# Substitutions in a minibinder against a thioredoxin-like fold protein

The target, a thioredoxin-like fold domain-containing protein from a Pseudomonadota bacterium (possibly one domain of it): MKITIIGVVPPCPRCQRIYDLTIEAVNELGAKAEIKKIAYDSDEAKQFGRVGTAHDIAEWAQIDIDWRKIWDIATEGWSPELDELMMPCKQRAGIEGWLMTPVLLLDDTVAAMGYVPDKEYIKTAIKKHLQKGAHNA

The 78-residue starting minibinder: NVSADEMKRLLKEAGDGAEDKKDAAHRFQDIIEKNAPRSVLSELMNRLESAVTEPPKVAADSLISLVDELAEDRGAFN

The predicted pose of the binder on its target:
Amino acid sequence: MKITIIGVVPPCPRCQRIYDLTIEAVNELGAKAEIKKIAYDSDEAKQFGRVGTAHDIAEWAQIDIDWRKIWDIATEGWSPELDELMMPCKQRAGIEGWLMTPVLLLDDTVAAMGYVPDKEYIKTAIKKHLQKGAHNA
Amino acid sequence: NVSADEMKRLLKEAGDGAEDKKDAAHRFQDIIEKNAPRSVLSELMNRLESAVTEPPKVAADSLISLVDELAEDRGAFN
Repeated sequence: MKITIIGVVPPCPRCQRIYDLTIEAVNELGAKAEIKKIAYDSDEAKQFGRVGTAHDIAEWAQIDIDWRKIWDIATEGWSPELDELMMPCKQRAGIEGWLMTPVLLLDDTVAAMGYVPDKEYIKTAIKKHLQKGAHNA
Repeated sequence: NVSADEMKRLLKEAGDGAEDKKDAAHRFQDIIEKNAPRSVLSELMNRLESAVTEPPKVAADSLISLVDELAEDRGAFN
């Protein structure tokens, strides 16, 4: 199977965390998967829709975000608090039909966007996708 | 409204003078918001988000590299 992560290049803390967790999930399952990262502003990413970072979405929808607080937290990498601070952007993206980084795709199907899912969520999504693929082989 | 060279100087000074990563991130944000052309503001902020975990001097170099790219590829800073 192909796993695609749409994110910022070079990676932001959330994009790096979801990539690391996805590698761990694939390894723990012993799954045959190729993991590919693509830039949110690339032509390849645009085929999935209008993709933006939290900053892009805040600008597009004029959402007030406390960026100084976000930088204070993000210096130590990803945390659930970082995702919580960006939640207004994720919710607006959902309403508008936009994609917010990081985007996790399993063979072109969106499995998560705009936050970092835990590893068990990623493993479950991969298992379900591989079971469907096995029936089609 | 500043040139690419002036922007790079400001970022370099901020990276060199910052006390820690948080201080650096705040200084970089202020420089970008005050001086960057609106056409590339979001790209510089996205790069800051990517660089924020790095030592201040490394983060500054990453931002400076992007300023060079934007100036060369888009003529963004004159």

The target site combined a helical surface, including His55, Trp67, Arg68, Trp71 and Thr75, with loop residues such as Pro10, Cys12 and Tyr40. The binder approached it mainly through helices 2 and 3. All structures and binding effects were computed, and experiments might show otherwise.

Each mutant was built from and compared with the incumbent, the best design up to that point. Substituted residues are the binder's, and their contact partners are the target's.

## E33K

Glu33, in helix 2, had no stable contact with the target. The E33K mutant was predicted to be the stronger binder and became the incumbent. Lys33 only grazed target His55, Glu59 and Trp67. A positive charge near Glu59 may have helped, but such faint contacts explained little.

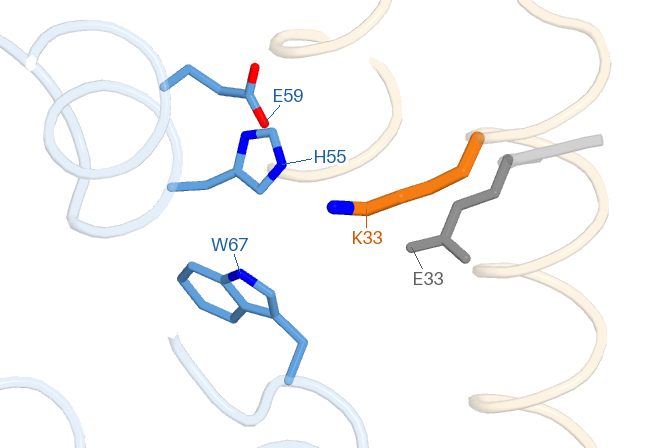
E33K beside target His55, Glu59 and Trp67, with the old side chain gray, the new one orange and target residues blue. The close-ups each come from a single predicted structure, whose polar contacts are dashed; the description keeps to bonds found in a majority of the models.

## D30Y and S50E

Asp30 in helix 2 brushed target Arg68, while Ser50 in helix 3 hydrogen-bonded to the backbone of Pro10 and Cys12. According to the model, the pair likely diminished binding greatly. No reliable bound arrangement emerged. Glutamate may have been too long for the serine's place against the loop, although the two substitutions were not separated.

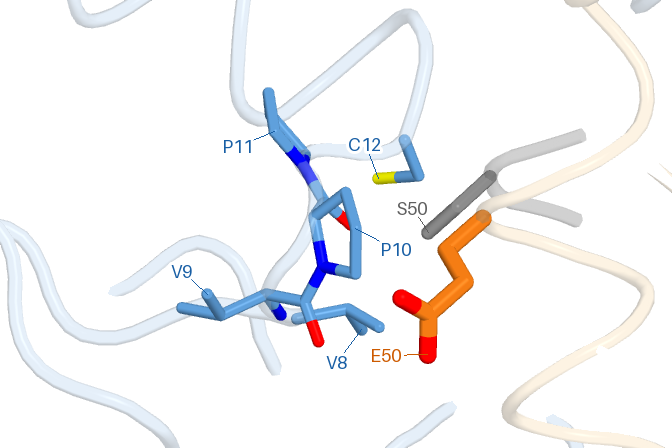
S50E beside the target stretch from Val8 to Cys12.

## V52Q

Val52, in helix 3, rested against target Trp71, Ala74 and Thr75. Against the incumbent, predicted binding of V52Q was far weaker. The mutant could not be placed on the target with confidence, suggesting that this patch suited a compact hydrophobic group better than a longer, polar amide.

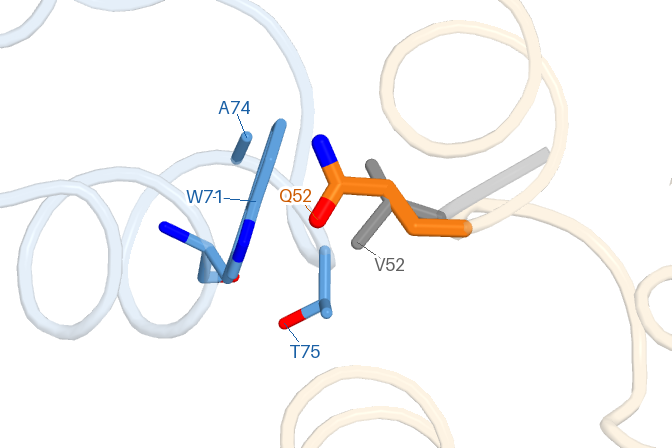
V52Q with target Trp71, Ala74 and Thr75.

## H26V and M45N

His26 in helix 2 hydrogen-bonded to target Arg68 and Asp72 and lay against Arg68 and Trp71. Met45 in helix 3 leaned on His55. Under these substitutions, computed affinity fell sharply.

Val26 kept only its packing with Arg68, while Asn45 still met His55. Binder Ala25 and Gln29 lost packing and hydrogen bonding, respectively, with Trp71, although Lys22 gained a salt bridge to target Asp72. The lost histidine hydrogen bonds were a plausible cause, but M45N may have contributed.

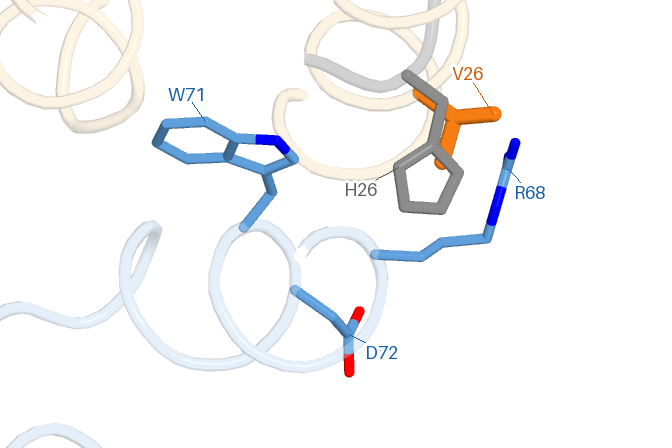
H26V with target Arg68, Trp71 and Asp72.

## Q29H

Gln29, in helix 2, touched target Trp71 and hydrogen-bonded to it. The Q29H mutant was the stronger binder in the prediction and became the incumbent, retaining E33K. His29 preserved both interactions and also reached Trp67. Its flat, polar ring probably added aromatic packing without giving up the hydrogen bond.

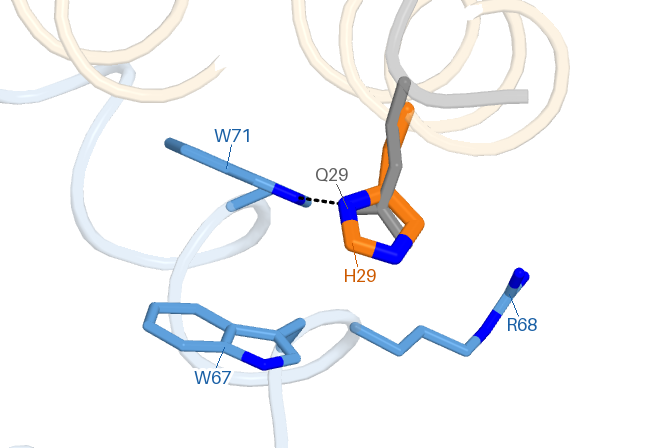
Q29H with target Trp67, Arg68 and Trp71.

## A25L and E49R

Ala25 in helix 2 sat against target Trp71. Glu49 in helix 3 contacted Cys12 and Trp71, formed a salt bridge with Arg14 and hydrogen-bonded to His55. The model indicated that the pair likely diminished binding.

Both new residues touched Trp71, but Arg49 exchanged the glutamate's other interactions for a hydrogen bond to target Thr53. Binder Lys22, Val52 and Thr53 also stopped packing against Thr75. Charge reversal near Arg14 and crowding at position 25 were both possible causes.

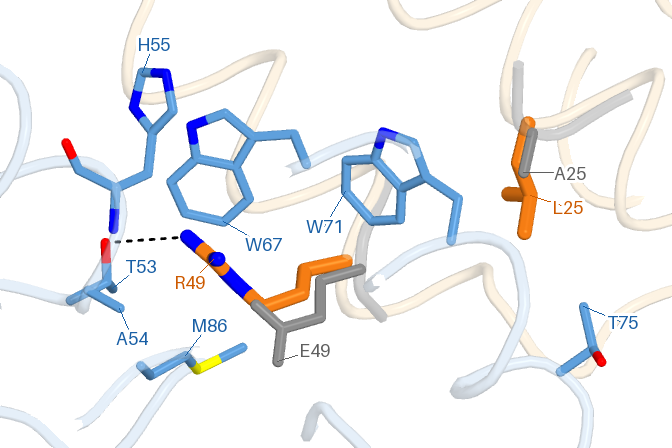
E49R and A25L with target residues including Thr53, His55, Trp71 and Thr75.

## E43D and N46M

In helix 3, Glu43 skimmed target Tyr40, while Asn46 hydrogen-bonded to Tyr40 and Thr53. Relative to the incumbent, modelled binding was much weaker.

Asp43 met Val8, and Met46 lay against Val8, Cys12 and Thr53 without the asparagine's hydrogen bonds. Contacts shifted elsewhere too, with binder His26 leaving Trp71. New packing apparently failed to replace the polar interactions, though neither substitution was tested alone.

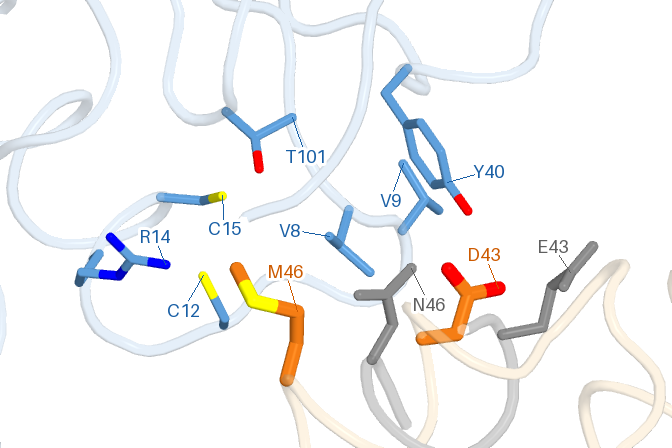
N46M and E43D with target residues including Val8, Cys12 and Tyr40.

## K33E

Lys33 made only glancing contact with target Glu59. Under the reversion K33E, predicted affinity stayed about level, and the incumbent kept its lysine. Glu33 found no lasting partner, and binder His26 lost a hydrogen bond to Arg68. With His29 present, the charge at position 33 seemed to matter little, which tempered the earlier result.

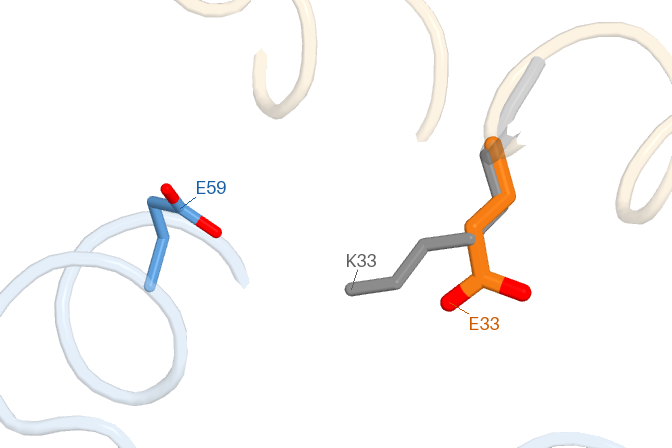
K33E with target Glu59.

## L48E

Leu48, in helix 3, lay against target Trp71. The L48E mutant was computed to be the weaker binder. Glu48 still touched Trp71, and binder Val52 gained contact with Pro13. A carboxylate is costly to strip of water and was probably a poorer neighbor for the indole ring than leucine.

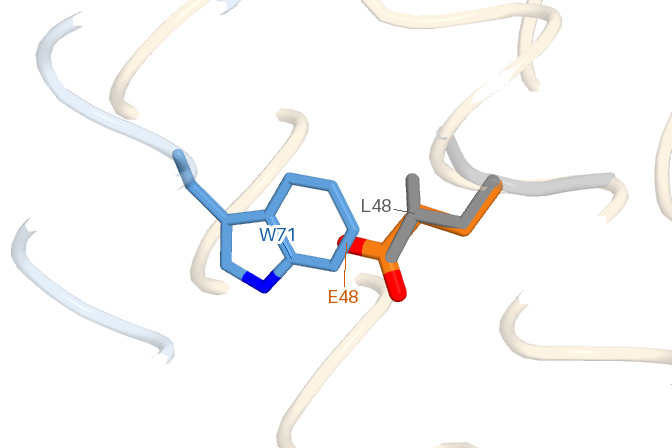
L48E with target Trp71.

## K22A and E72R

Lys22 in helix 2 rested on target Asp72 and Thr75, whereas binder Glu72 in helix 4 had no persistent target contact. According to the model, the pair likely enhanced binding, and both substitutions entered the incumbent.

Ala22 only brushed Trp71, Asp72 and Thr75, and Arg72 remained without a steady partner. The contacts did not explain the gain, and neither substitution could be credited alone.

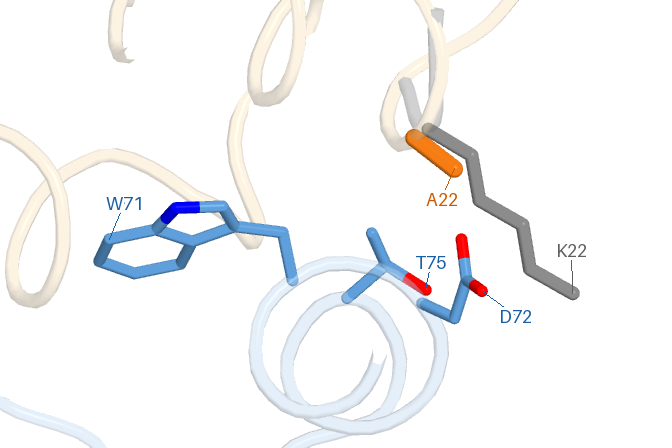
K22A with target Trp71, Asp72 and Thr75.

## H29V

His29 contacted target Trp67 and Trp71 and hydrogen-bonded to the latter. Compared with the incumbent, H29V was predicted to bind far more weakly. Val29 retained only packing against Trp71. The short, nonpolar side chain presumably could not reach Trp67, and it lacked the hydrogen bond that both glutamine and histidine had supplied.

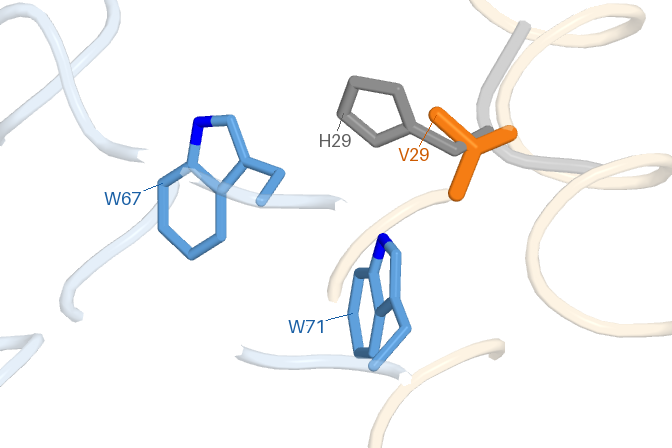
H29V with target Trp67 and Trp71.

## K21M and L48F

Lys21 in helix 2 touched target Thr75, and Leu48 adjoined Trp71. Under this pair, modelled affinity dropped steeply. The model gave no dependable placement of the binder. Phenylalanine may have been too bulky beside Trp71, so that position 48 would depend on shape as well as hydrophobicity, but K21M could not be excluded.

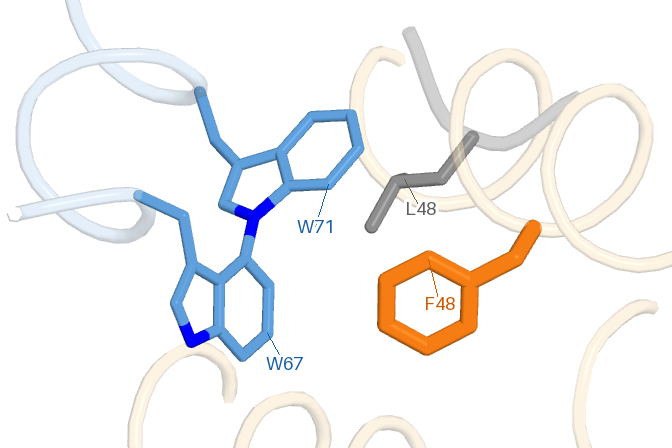
L48F with target Trp67 and Trp71.

## H29Y

The ring of His29 met both target tryptophans, Trp67 and Trp71, with a hydrogen bond to Trp71. The H29Y mutant was the weaker binder by prediction. Tyr29 packed against both and against Arg68, but lacked the hydrogen bond, and binder Ser42 lost contact with His55. Its smaller penalty than valine's suggested that aromatic packing compensated only in part.

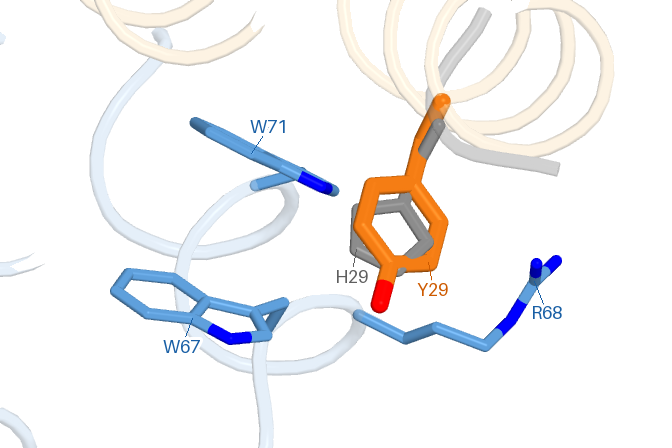
H29Y with target Trp67, Arg68 and Trp71.

## R38K and R47K

Arg38, in a binder loop, formed a salt bridge with target Glu59, and Arg47 in helix 3 lay on Pro10. The model suggested that the pair likely diminished binding. Lys38 kept the salt bridge, but Lys47 scarcely reached Pro10, and binder Ser42 came away from His55. Arginine's broader end group may have covered the proline better.

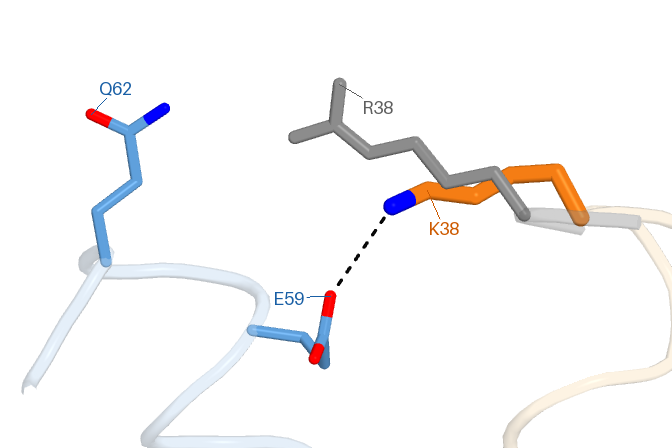
R38K with target Glu59 and Gln62.

## S50L

Ser50 sat against target Pro10 and hydrogen-bonded to the backbone of Pro10 and Cys12. Against the incumbent, computed binding of S50L was far weaker.

Leu50 only grazed Pro11 and Pro13. Binder Asn46 lost its hydrogen bond to target Thr53, while Ser42 and Arg47 lost packing with Asp56 and Pro10, respectively. As with the Glu50 mutant, a larger side chain lacking the hydroxyl probably disturbed the fit of helix 3 against the loop.

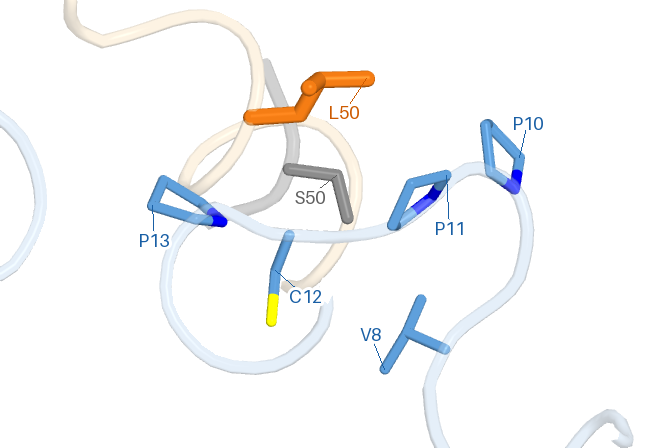
S50L with target Val8 and Pro10 through Pro13.

## R38K

Arg38 was paired with target Glu59 in a salt bridge. Under R38K alone, expected affinity was essentially unchanged, and the incumbent stayed. Lys38 held no stable contact this time, and binder Ser42 and Glu49 lost interactions with His55. The bridge therefore seemed dispensable, which pointed to R47K, alone or in combination, as the earlier pair's liability.

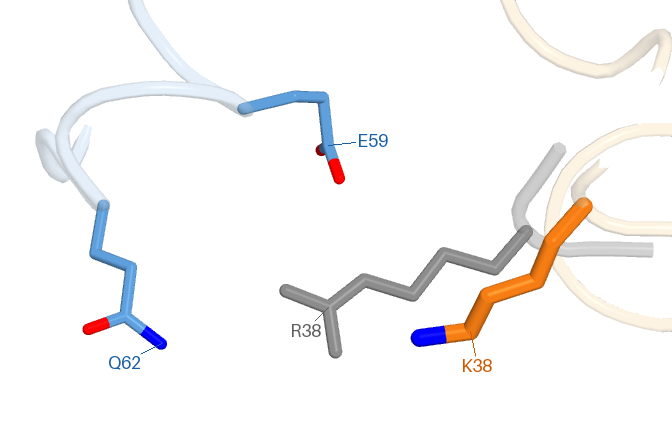
R38K with target Glu59 and Gln62.

## A25K

The methyl group of Ala25 touched target Trp71. The A25K mutant was predicted to be the weaker binder. Lys25 still met Trp71, so the contacts offered no clear explanation. Together with the Leu25 mutant, the result was consistent with limited room beside the indole.

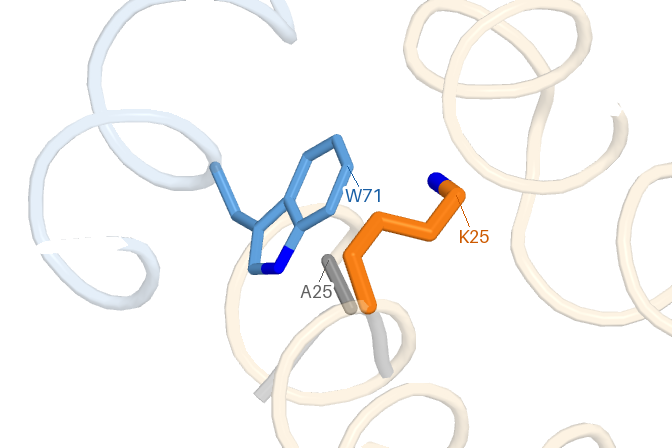
A25K with target Trp71.

## E49R

Glu49 engaged target Cys12, Arg14, His55 and Trp71. According to the model, E49R alone likely diminished binding severely. Arg49 kept only the Trp71 contact, and binder Ser42 parted from His55. Replacing a salt bridge with a like charge near Arg14 probably accounted for much of the loss. The milder penalty alongside A25L, in an earlier incumbent, remained unexplained.

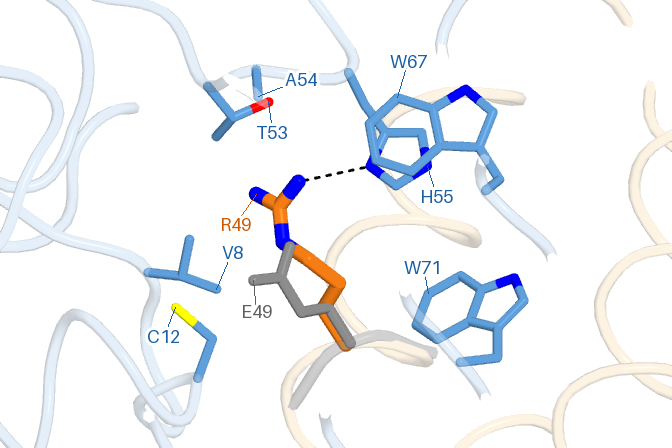
E49R with target residues including Cys12, Thr53, His55 and Trp71.

## The final design and the target's preferences

The best design overall carried K22A, Q29H, E33K and E72R. It had a confidently modelled interface and was predicted to bind far better than the starting design.

Final sequence: NVSADEMKRLLKEAGDGAEDKADAAHRFHDIIKKNAPRSVLSELMNRLESAVTEPPKVAADSLISLVDELARDRGAFN

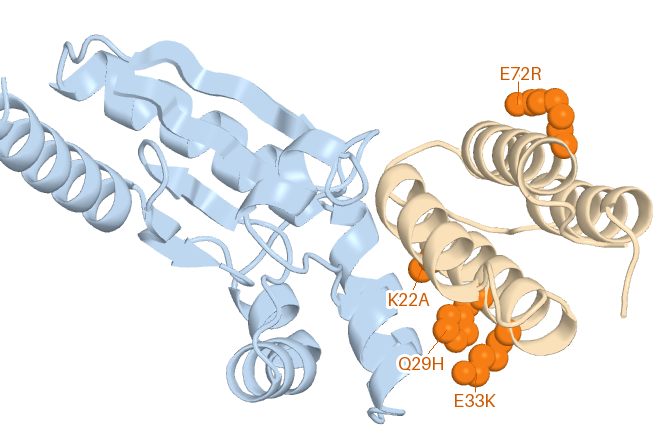
The final complex, with the target pale blue, the binder pale orange and side chains differing from the start shown as orange spheres.

The predictions favored a close fit around target Trp71. On the binder, this meant a small residue at position 25, aliphatic side chains at 48 and 52, and histidine at 29, which combined ring packing with a hydrogen bond. Along the target's Pro10 to Arg14 stretch, they favored a small hydroxyl at binder position 50 and a carboxylate at 49. Paired substitutions gave less certain support for the hydrogen bonds of binder His26 and Asn46 and for the packing of Arg47.

Binder positions 33 and 38 appeared more tolerant, and Ala22 and Arg72 were favored only as a pair. The predictions argued against enlarging positions 25 or 50, placing polar or charged groups at 48 or 52, reversing the charge at 49, or trading hydrogen bonds for packing alone.